The target was Peptidase S24-like, from unclassified Sarcina.

Target sequence: MTFEDILARDGKLVYKTRGVSMEPMLRQNRDLVVIRVPSSRLKKYDVALYKRGDNYVLHRVVGVGDGHYLIRGDNTYTLEIVPDSAVIGVLDGFQRKGRQISADDRGYQTYVCLWDTVYPLRRCGFKCRRLAVRAARKLGILPVIKKMMGRS

Starting nanobody, numbered sequentially along the chain: QVQLQESGGGLVQAGGSLRLSCAASGRTSGINVMGWFRQAPGKEREFVAAVYLVTGSTYNADSVKGRFTISRDNAKNTVSLQMNSLKPEDTAVYYCAALGYRRGSFGPRRYWGQGTQVTVSS

This is the structural model for those sequences.
């Protein structure tokens, strides 16, 4: 039984997150996510559960277009264009240490706004790190850098 | 406060077709999924098919894939189930179902119709 079958039957899906793409907000081994069937088109900052090929992805809507969404993980730097038809659910809340936090919670909403606001700086830092690694490889010092980083 | 009215049930020979219809009335603005369940004598009620009212995406149980097609008409608040290649094991009471979400409510609310009998003779 697929996630979309459960959502269509029950109206709700609860599962444990995997991976790091929604850190720091959602962490594997810490959070259970509660997904509902969307009641309307998703809004900016909603977290969409959608299909990418045969995989399920849980990432944040950062833009709303005509017939599609612009979507990015909180801990990723690649924008994805996702058609409305690929979206099967939307984050309703998450459970952390036995407490439920709604997606409508004001503290959560404040975090989301701030996290998105500083995205250009986060992207710039990511690019600078990648450039530094590329330069180190070209100069033949990457093994030394990796050894020093691996010791920390 | 949502009322669901089924129609289109009846008796049909194996291999035949039927089309069920379900009209929703009352406070329907919060309904985001409509679909069908069925219950055969001595069995538990089982999921058949559903459609998302916002996107139009459809989902079918494995037992009816390729034979049953669910469709919607949002303007009329109706959902239809086209049942083709009917088998005696499809004999059941078919229930229209709707799922709704309200602001400030946790979890979905489910609404049921009265049911319509479908009998498939061999």

All structures and binding outcomes described here were predicted by computation, and none was measured.

## Variant 1: Leu99Asp and Arg110Glu

Leu99Asp and Arg110Glu, both in the nanobody's CDR3, were predicted to diminish binding sharply relative to the starting design. Leu99 had grazed the target from Ala8 to Gly11, and Arg110 had hydrogen-bonded to the backbone of target Arg9. The variant could not be placed reliably. Two new carboxylates near target Asp10 may have been repelled, although their effects could not be separated. The starting design remained the running best.

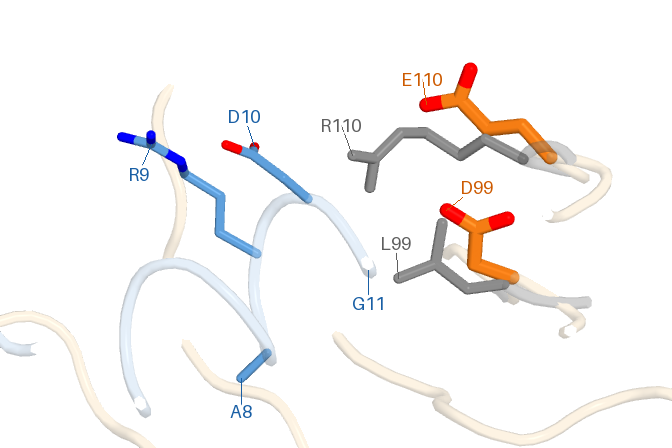
Leu99Asp and Arg110Glu laid onto the earlier design's pose near target Ala8 to Gly11, with old side chains gray, new ones orange and target residues blue. Throughout, dashed lines are the polar contacts of just the one model drawn; the text counts only contacts that most of the models share.

## Variant 2: Tyr52His and Leu99Arg

The calculation strongly disfavored Tyr52His in CDR2 combined with Leu99Arg in CDR3. Tyr52 had rested against target Ala8, Val37 and Ile88 and hydrogen-bonded to the Ile88 backbone, while Leu99 had made only glancing contact. No dependable pose emerged. Histidine may have covered the nonpolar patch less well, or arginine may have fitted poorly near target Arg9. Neither replacement was kept.

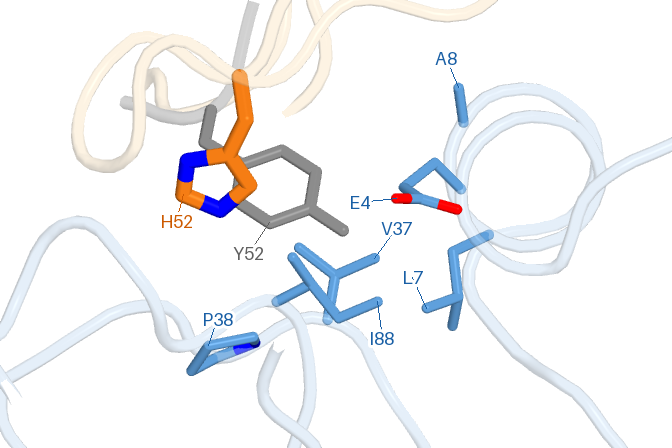
Tyr52His beside target Ala8, Val37 and Ile88.

## Variant 3: Val54Thr

Val54Thr in CDR2 was predicted to destabilize the complex severely. Val54 had lain against Ser39 and Ser40 in a target loop, and with threonine the binding mode became uncertain. The two side chains have nearly the same shape, so the cost may have come from burying a hydroxyl in place of a methyl group. The contacts alone did not explain so large an effect. Valine stayed.

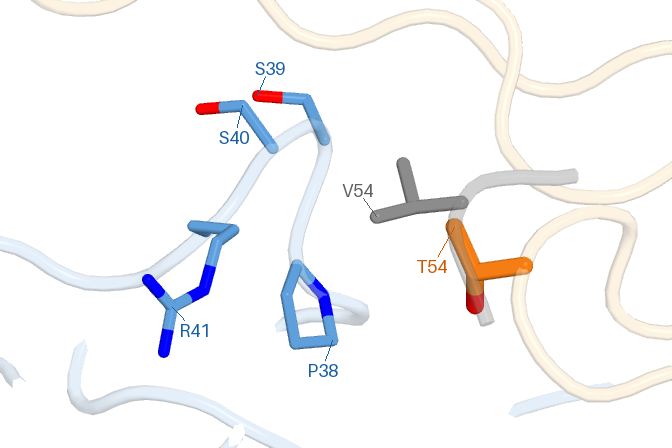
Val54Thr next to target Pro38, Ser39, Ser40 and Arg41.

## Variant 4: Asn32Arg and Tyr101Arg

Together, Asn32Arg in CDR1 and Tyr101Arg in CDR3 were predicted to diminish binding greatly. Asn32 had touched target Val37 and hydrogen-bonded to its backbone and to target Ser39, and Tyr101 had leaned on target Arg36. The variant found no convincing pose. Long cationic side chains plausibly suited a surface bearing Lys12 and Arg36 poorly, though either replacement could have been responsible. Both were dropped.

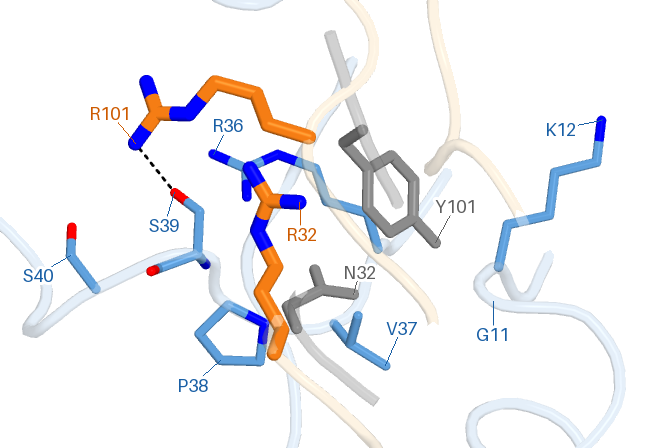
Asn32Arg and Tyr101Arg near target Lys12, Arg36, Val37 and Ser39.

## Variant 5: Tyr101Asn

Tyr101Asn alone was heavily disfavored by the calculation. The tyrosine ring had packed against target Arg36, whereas the asparagine variant had no trustworthy placement. An arginine offers a stretch of hydrocarbon as well as a charge, and a small polar amide was probably a poor partner for that stretch. The running best was unchanged.

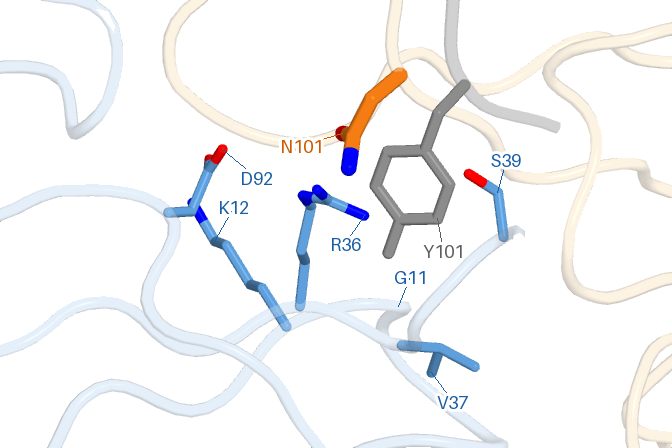
Tyr101Asn among target Gly11, Lys12, Arg36 and Val37.

## Variant 6: Pro108Lys and Arg110Asn

A large loss of binding was predicted for the CDR3 pair Pro108Lys and Arg110Asn. Pro108 had sat against target Gly11 and Lys12, and Arg110 had reached the backbone of target Arg9. No reliable complex was obtained. The new lysine may have been repelled by target Lys12, and asparagine may have been too short to preserve the hydrogen bond. The pair was set aside.

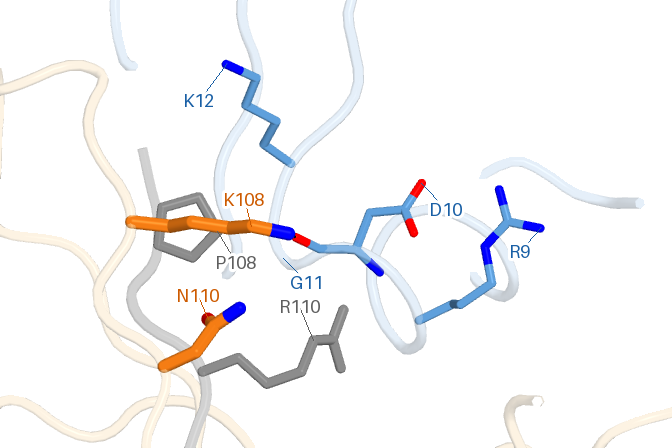
Pro108Lys and Arg110Asn alongside target Arg9 to Lys12.

## Variant 7: Tyr101Val

Tyr101Val was predicted to boost binding. Where tyrosine had packed only on target Arg36, valine also contacted target Gly11 and Lys12. Set beside the arginine and asparagine variants, this suggested that the site preferred a compact nonpolar group, able to nestle against the hydrocarbon parts of the basic side chains.

Nearby, binder Asn32 exchanged its contacts with target Val37 for packing on Ser39, and binder Tyr52 gained contact with target Pro38. Although binder Asp62 came close to the like-charged target Asp5, this variant became the running best.

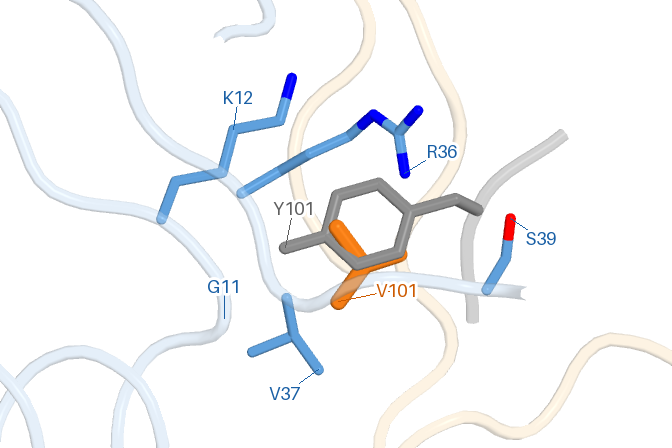
Tyr101Val beside target Gly11, Lys12 and Arg36.

## Variant 8: Arg103Asp

Arg103Asp in CDR3 was predicted to destabilize the complex greatly. Arg103 had formed a salt bridge with target Asp104 and packed on target Arg36, despite lying near the positive charges of Arg36 and Lys43. The aspartate variant could not be positioned with confidence. Reversing the charge might have relieved that repulsion, but losing the salt bridge and the long side chain apparently mattered more. Arginine was retained.

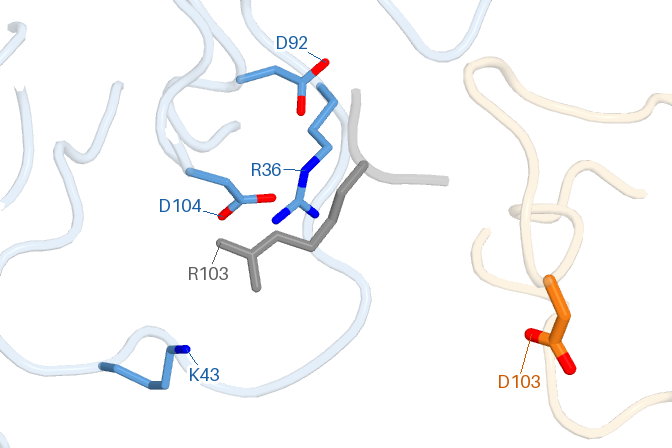
Arg103Asp laid onto the earlier design's pose, with target Arg36, Lys43, Asp92 and Asp104.

## Variant 9: Tyr52Phe and Pro108Asn

The calculation favored Tyr52Phe together with Pro108Asn. Phe52 gave up tyrosine's hydrogen bond to the backbone of target Ile88 and its contact with Pro38, but it kept Ala8, Val37 and Ile88 and added Leu7. A purely nonpolar ring seemed well matched to these aliphatic target residues.

Asn108 only brushed target Asp10, Gly11 and Lys12, where proline had packed on the latter two, and binder Leu99 lost its packing on target Gly11. The gain could not be assigned to either replacement, and both entered the running best.

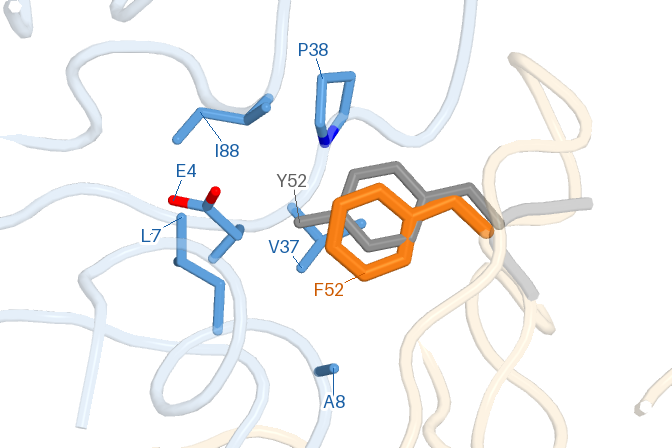
Tyr52Phe with target Leu7, Ala8, Val37, Pro38 and Ile88.

## Variant 10: Phe52Arg

Phe52Arg was predicted to leave binding essentially unchanged. Arginine packed on target Ile88 and hydrogen-bonded to its backbone, but lost the ring's contacts with Leu7, Ala8 and Val37.

The pose shifted as well. Binder Phe37, Phe47 and Val54 lost contact with target Arg9, Ala8 and Ser39, respectively, while binder Tyr59 and Leu99 gained target Asp5 and Gly11. Binder Arg102 approached the like-charged target Arg36. The gains and losses appeared to cancel, so an aromatic ring was not indispensable here. The running best kept Phe52.

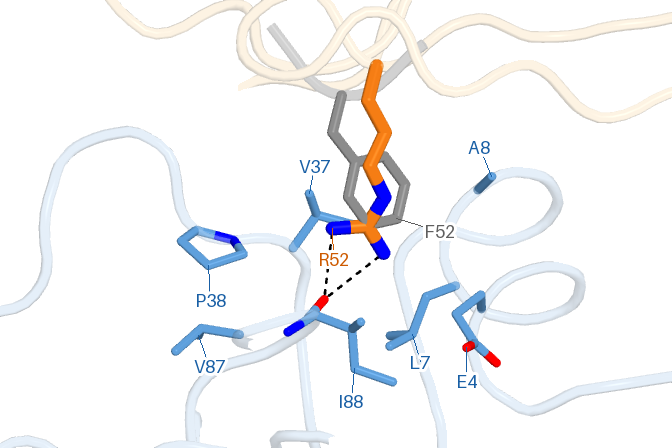
Phe52Arg near target Leu7, Ala8, Val37 and Ile88.

## Variant 11: Tyr59Lys and Gly107Lys

Tyr59Lys in CDR2 and Gly107Lys in CDR3 were jointly predicted to diminish binding. Tyr59 had covered Glu4 and Ala8 on a target helix. Lys59 kept Glu4 and formed a salt bridge with Asp5, but lost Ala8. Gly107 had skimmed target Lys12, whereas Lys107 made no lasting contact.

Binder Asn32 and Val54 gained contacts with target Pro38, but framework Phe37 and Phe47 lost target Arg9, and binder Ala50 lost target Ala8. A surface salt bridge was perhaps too little compensation for looser packing along the helix. Neither lysine was carried forward.

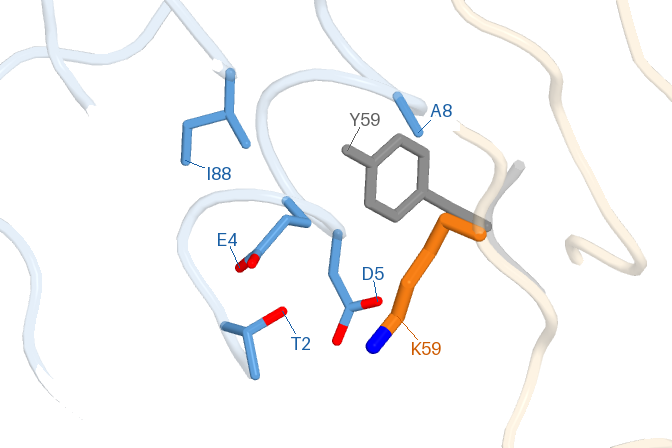
Tyr59Lys facing target Glu4, Asp5 and Ala8.

## Variant 12: Asn32Ala and Leu99Ile

Asn32Ala with Leu99Ile was predicted to stabilize the complex. In the running best, Asn32 had touched target Val37 and hydrogen-bonded to its backbone. Alanine surrendered that bond but packed on both Val37 and Ser39. Ile99 settled against target Asp10 and Gly11, which leucine had merely grazed, possibly because isoleucine branches closer to the backbone.

Farther along CDR3, Phe106 gained a backbone hydrogen bond to target Asp92 and packing on target Ile101 and Ser102. The benefit may therefore have come partly from a better-seated loop. Both replacements joined the running best, their separate contributions unresolved.

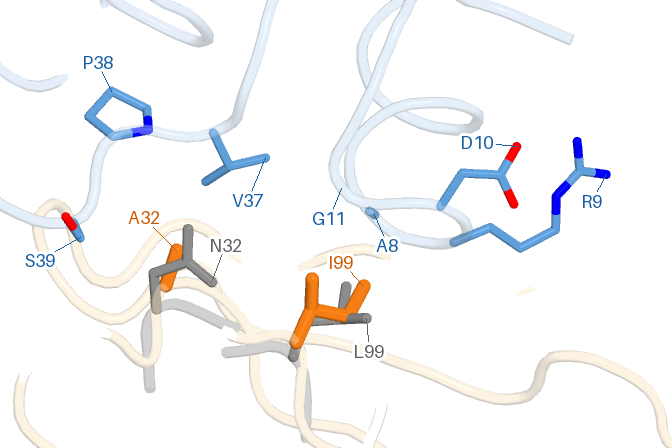
Leu99Ile and Asn32Ala with target Asp10, Gly11, Val37 and Ser39.

## Variant 13: Arg109Tyr

Arg109Tyr in CDR3 was disfavored by the calculation. Arg109 had made no persistent target contact, while tyrosine hydrogen-bonded to the backbone of target Ala8 and packed on Arg9. However, binder Ala50, Phe52 and Ile99 lost their contacts with target Ala8, Ile88 and Asp10, respectively. The ring seemed to have gained its place at the expense of established packing, and it was not adopted.

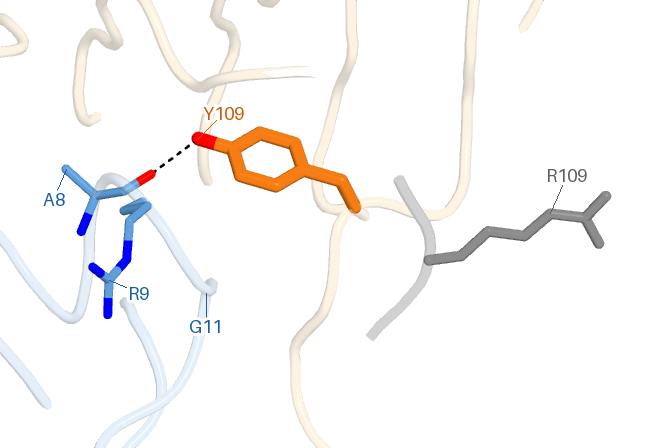
Arg109Tyr next to target Ala8, Arg9 and Gly11.

## Variant 14: Ser57Asn and Arg109Tyr

Combining Ser57Asn in CDR2 with Arg109Tyr was predicted to destabilize the complex relative to the running best. Asn57 hydrogen-bonded to the backbone of target Ser85, which serine had only just reached. Tyr109 again engaged target Ala8 and Arg9, and the same three packing contacts disappeared. The extra hydrogen bond apparently did not offset the tyrosine's cost, and the running best stood.

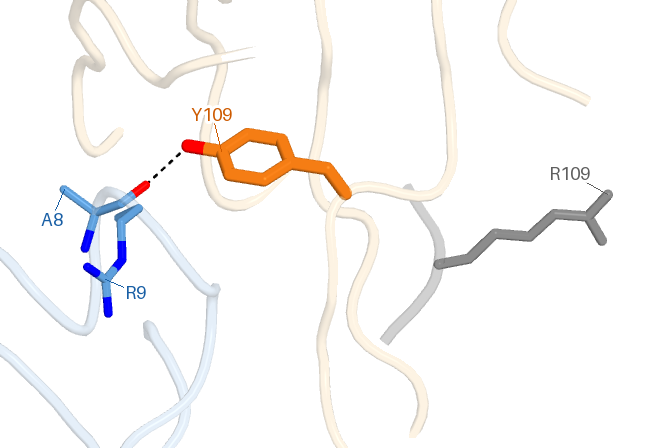
Arg109Tyr near target Ala8 and Arg9, with the old binder laid onto the new pose.

## Variant 15: Arg110Glu

On its own, Arg110Glu was predicted to diminish binding. Arginine's hydrogen bond to the backbone of target Arg9 vanished, and glutamate found no stable contact. Binder Phe106 also lost its backbone hydrogen bond to target Asp92. A carboxylate cannot donate a hydrogen bond to a backbone carbonyl, and neighboring target Asp10 may have repelled it. Arg110 was kept.

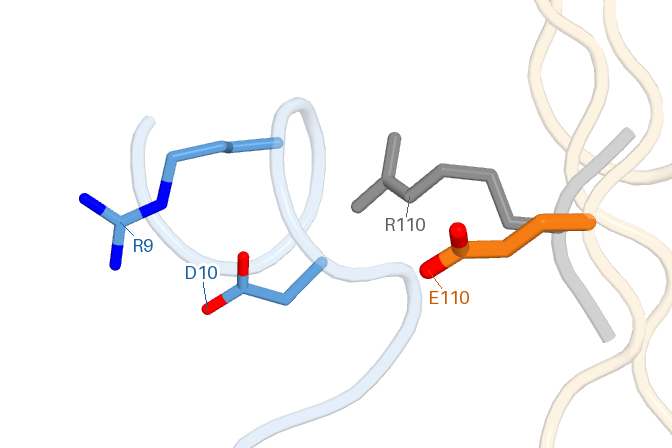
Arg110Glu beside target Arg9 and Asp10.

## The best design and the target's preferences

The best design overall was variant 12, carrying Asn32Ala, Tyr52Phe, Leu99Ile, Tyr101Val and Pro108Asn. It had a confidently modelled interface and was predicted to bind far better than the starting nanobody.

Final sequence: QVQLQESGGGLVQAGGSLRLSCAASGRTSGIAVMGWFRQAPGKEREFVAAVFLVTGSTYNADSVKGRFTISRDNAKNTVSLQMNSLKPEDTAVYYCAAIGVRRGSFGNRRYWGQGTQVTVSS

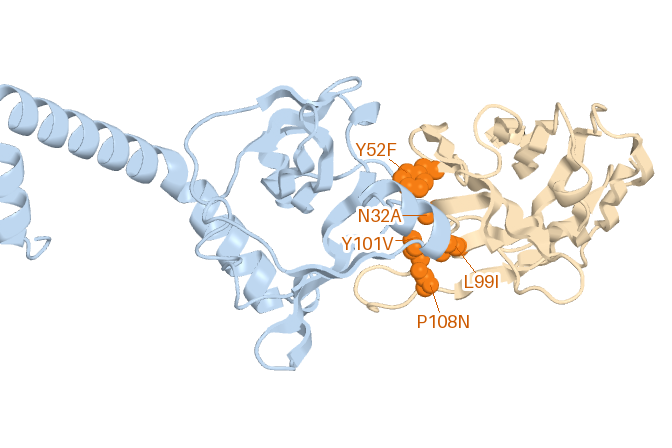
The whole final complex, with the target pale blue, the binder pale orange and side chains that differ from the start as orange spheres.

The predictions favored close packing along the target helix from Glu4 to Arg9, supplied by binder Phe37, Phe47, Ala50 and Tyr59. Binder Phe52 bridged this helix to target Val37 and Ile88, although arginine did about as well in a shifted pose. Small nonpolar side chains at binder positions 32, 33 and 54 met the target loop from Val37 to Ser40.

In CDR3, the favored designs had branched nonpolar residues at 99 and 101, although Val101 was not among the final model's main contacts. Binder Arg103 formed salt bridges with target Asp46 and Asp104, while binder Asn108 and Arg110 hydrogen-bonded to the backbone of target Asp10 and Arg9. The backbone of binder Gly104 and Phe106 bonded to target Asp92. Phe106 also bonded to target Lys12 and packed on target Val34, Gly93 and Gln100 to Ser102.

The predictions argued against acidic residues at binder positions 103 and 110, polar replacements at 54 and 101, and tyrosine at 109. Charges at 32, 59, 99, 107 and 108 appeared only in disfavored pairs, so the case against each was weaker. Overall, the calculation favored compact side chains that preserved the existing packing over new hydrogen bonds or salt bridges that came at its expense.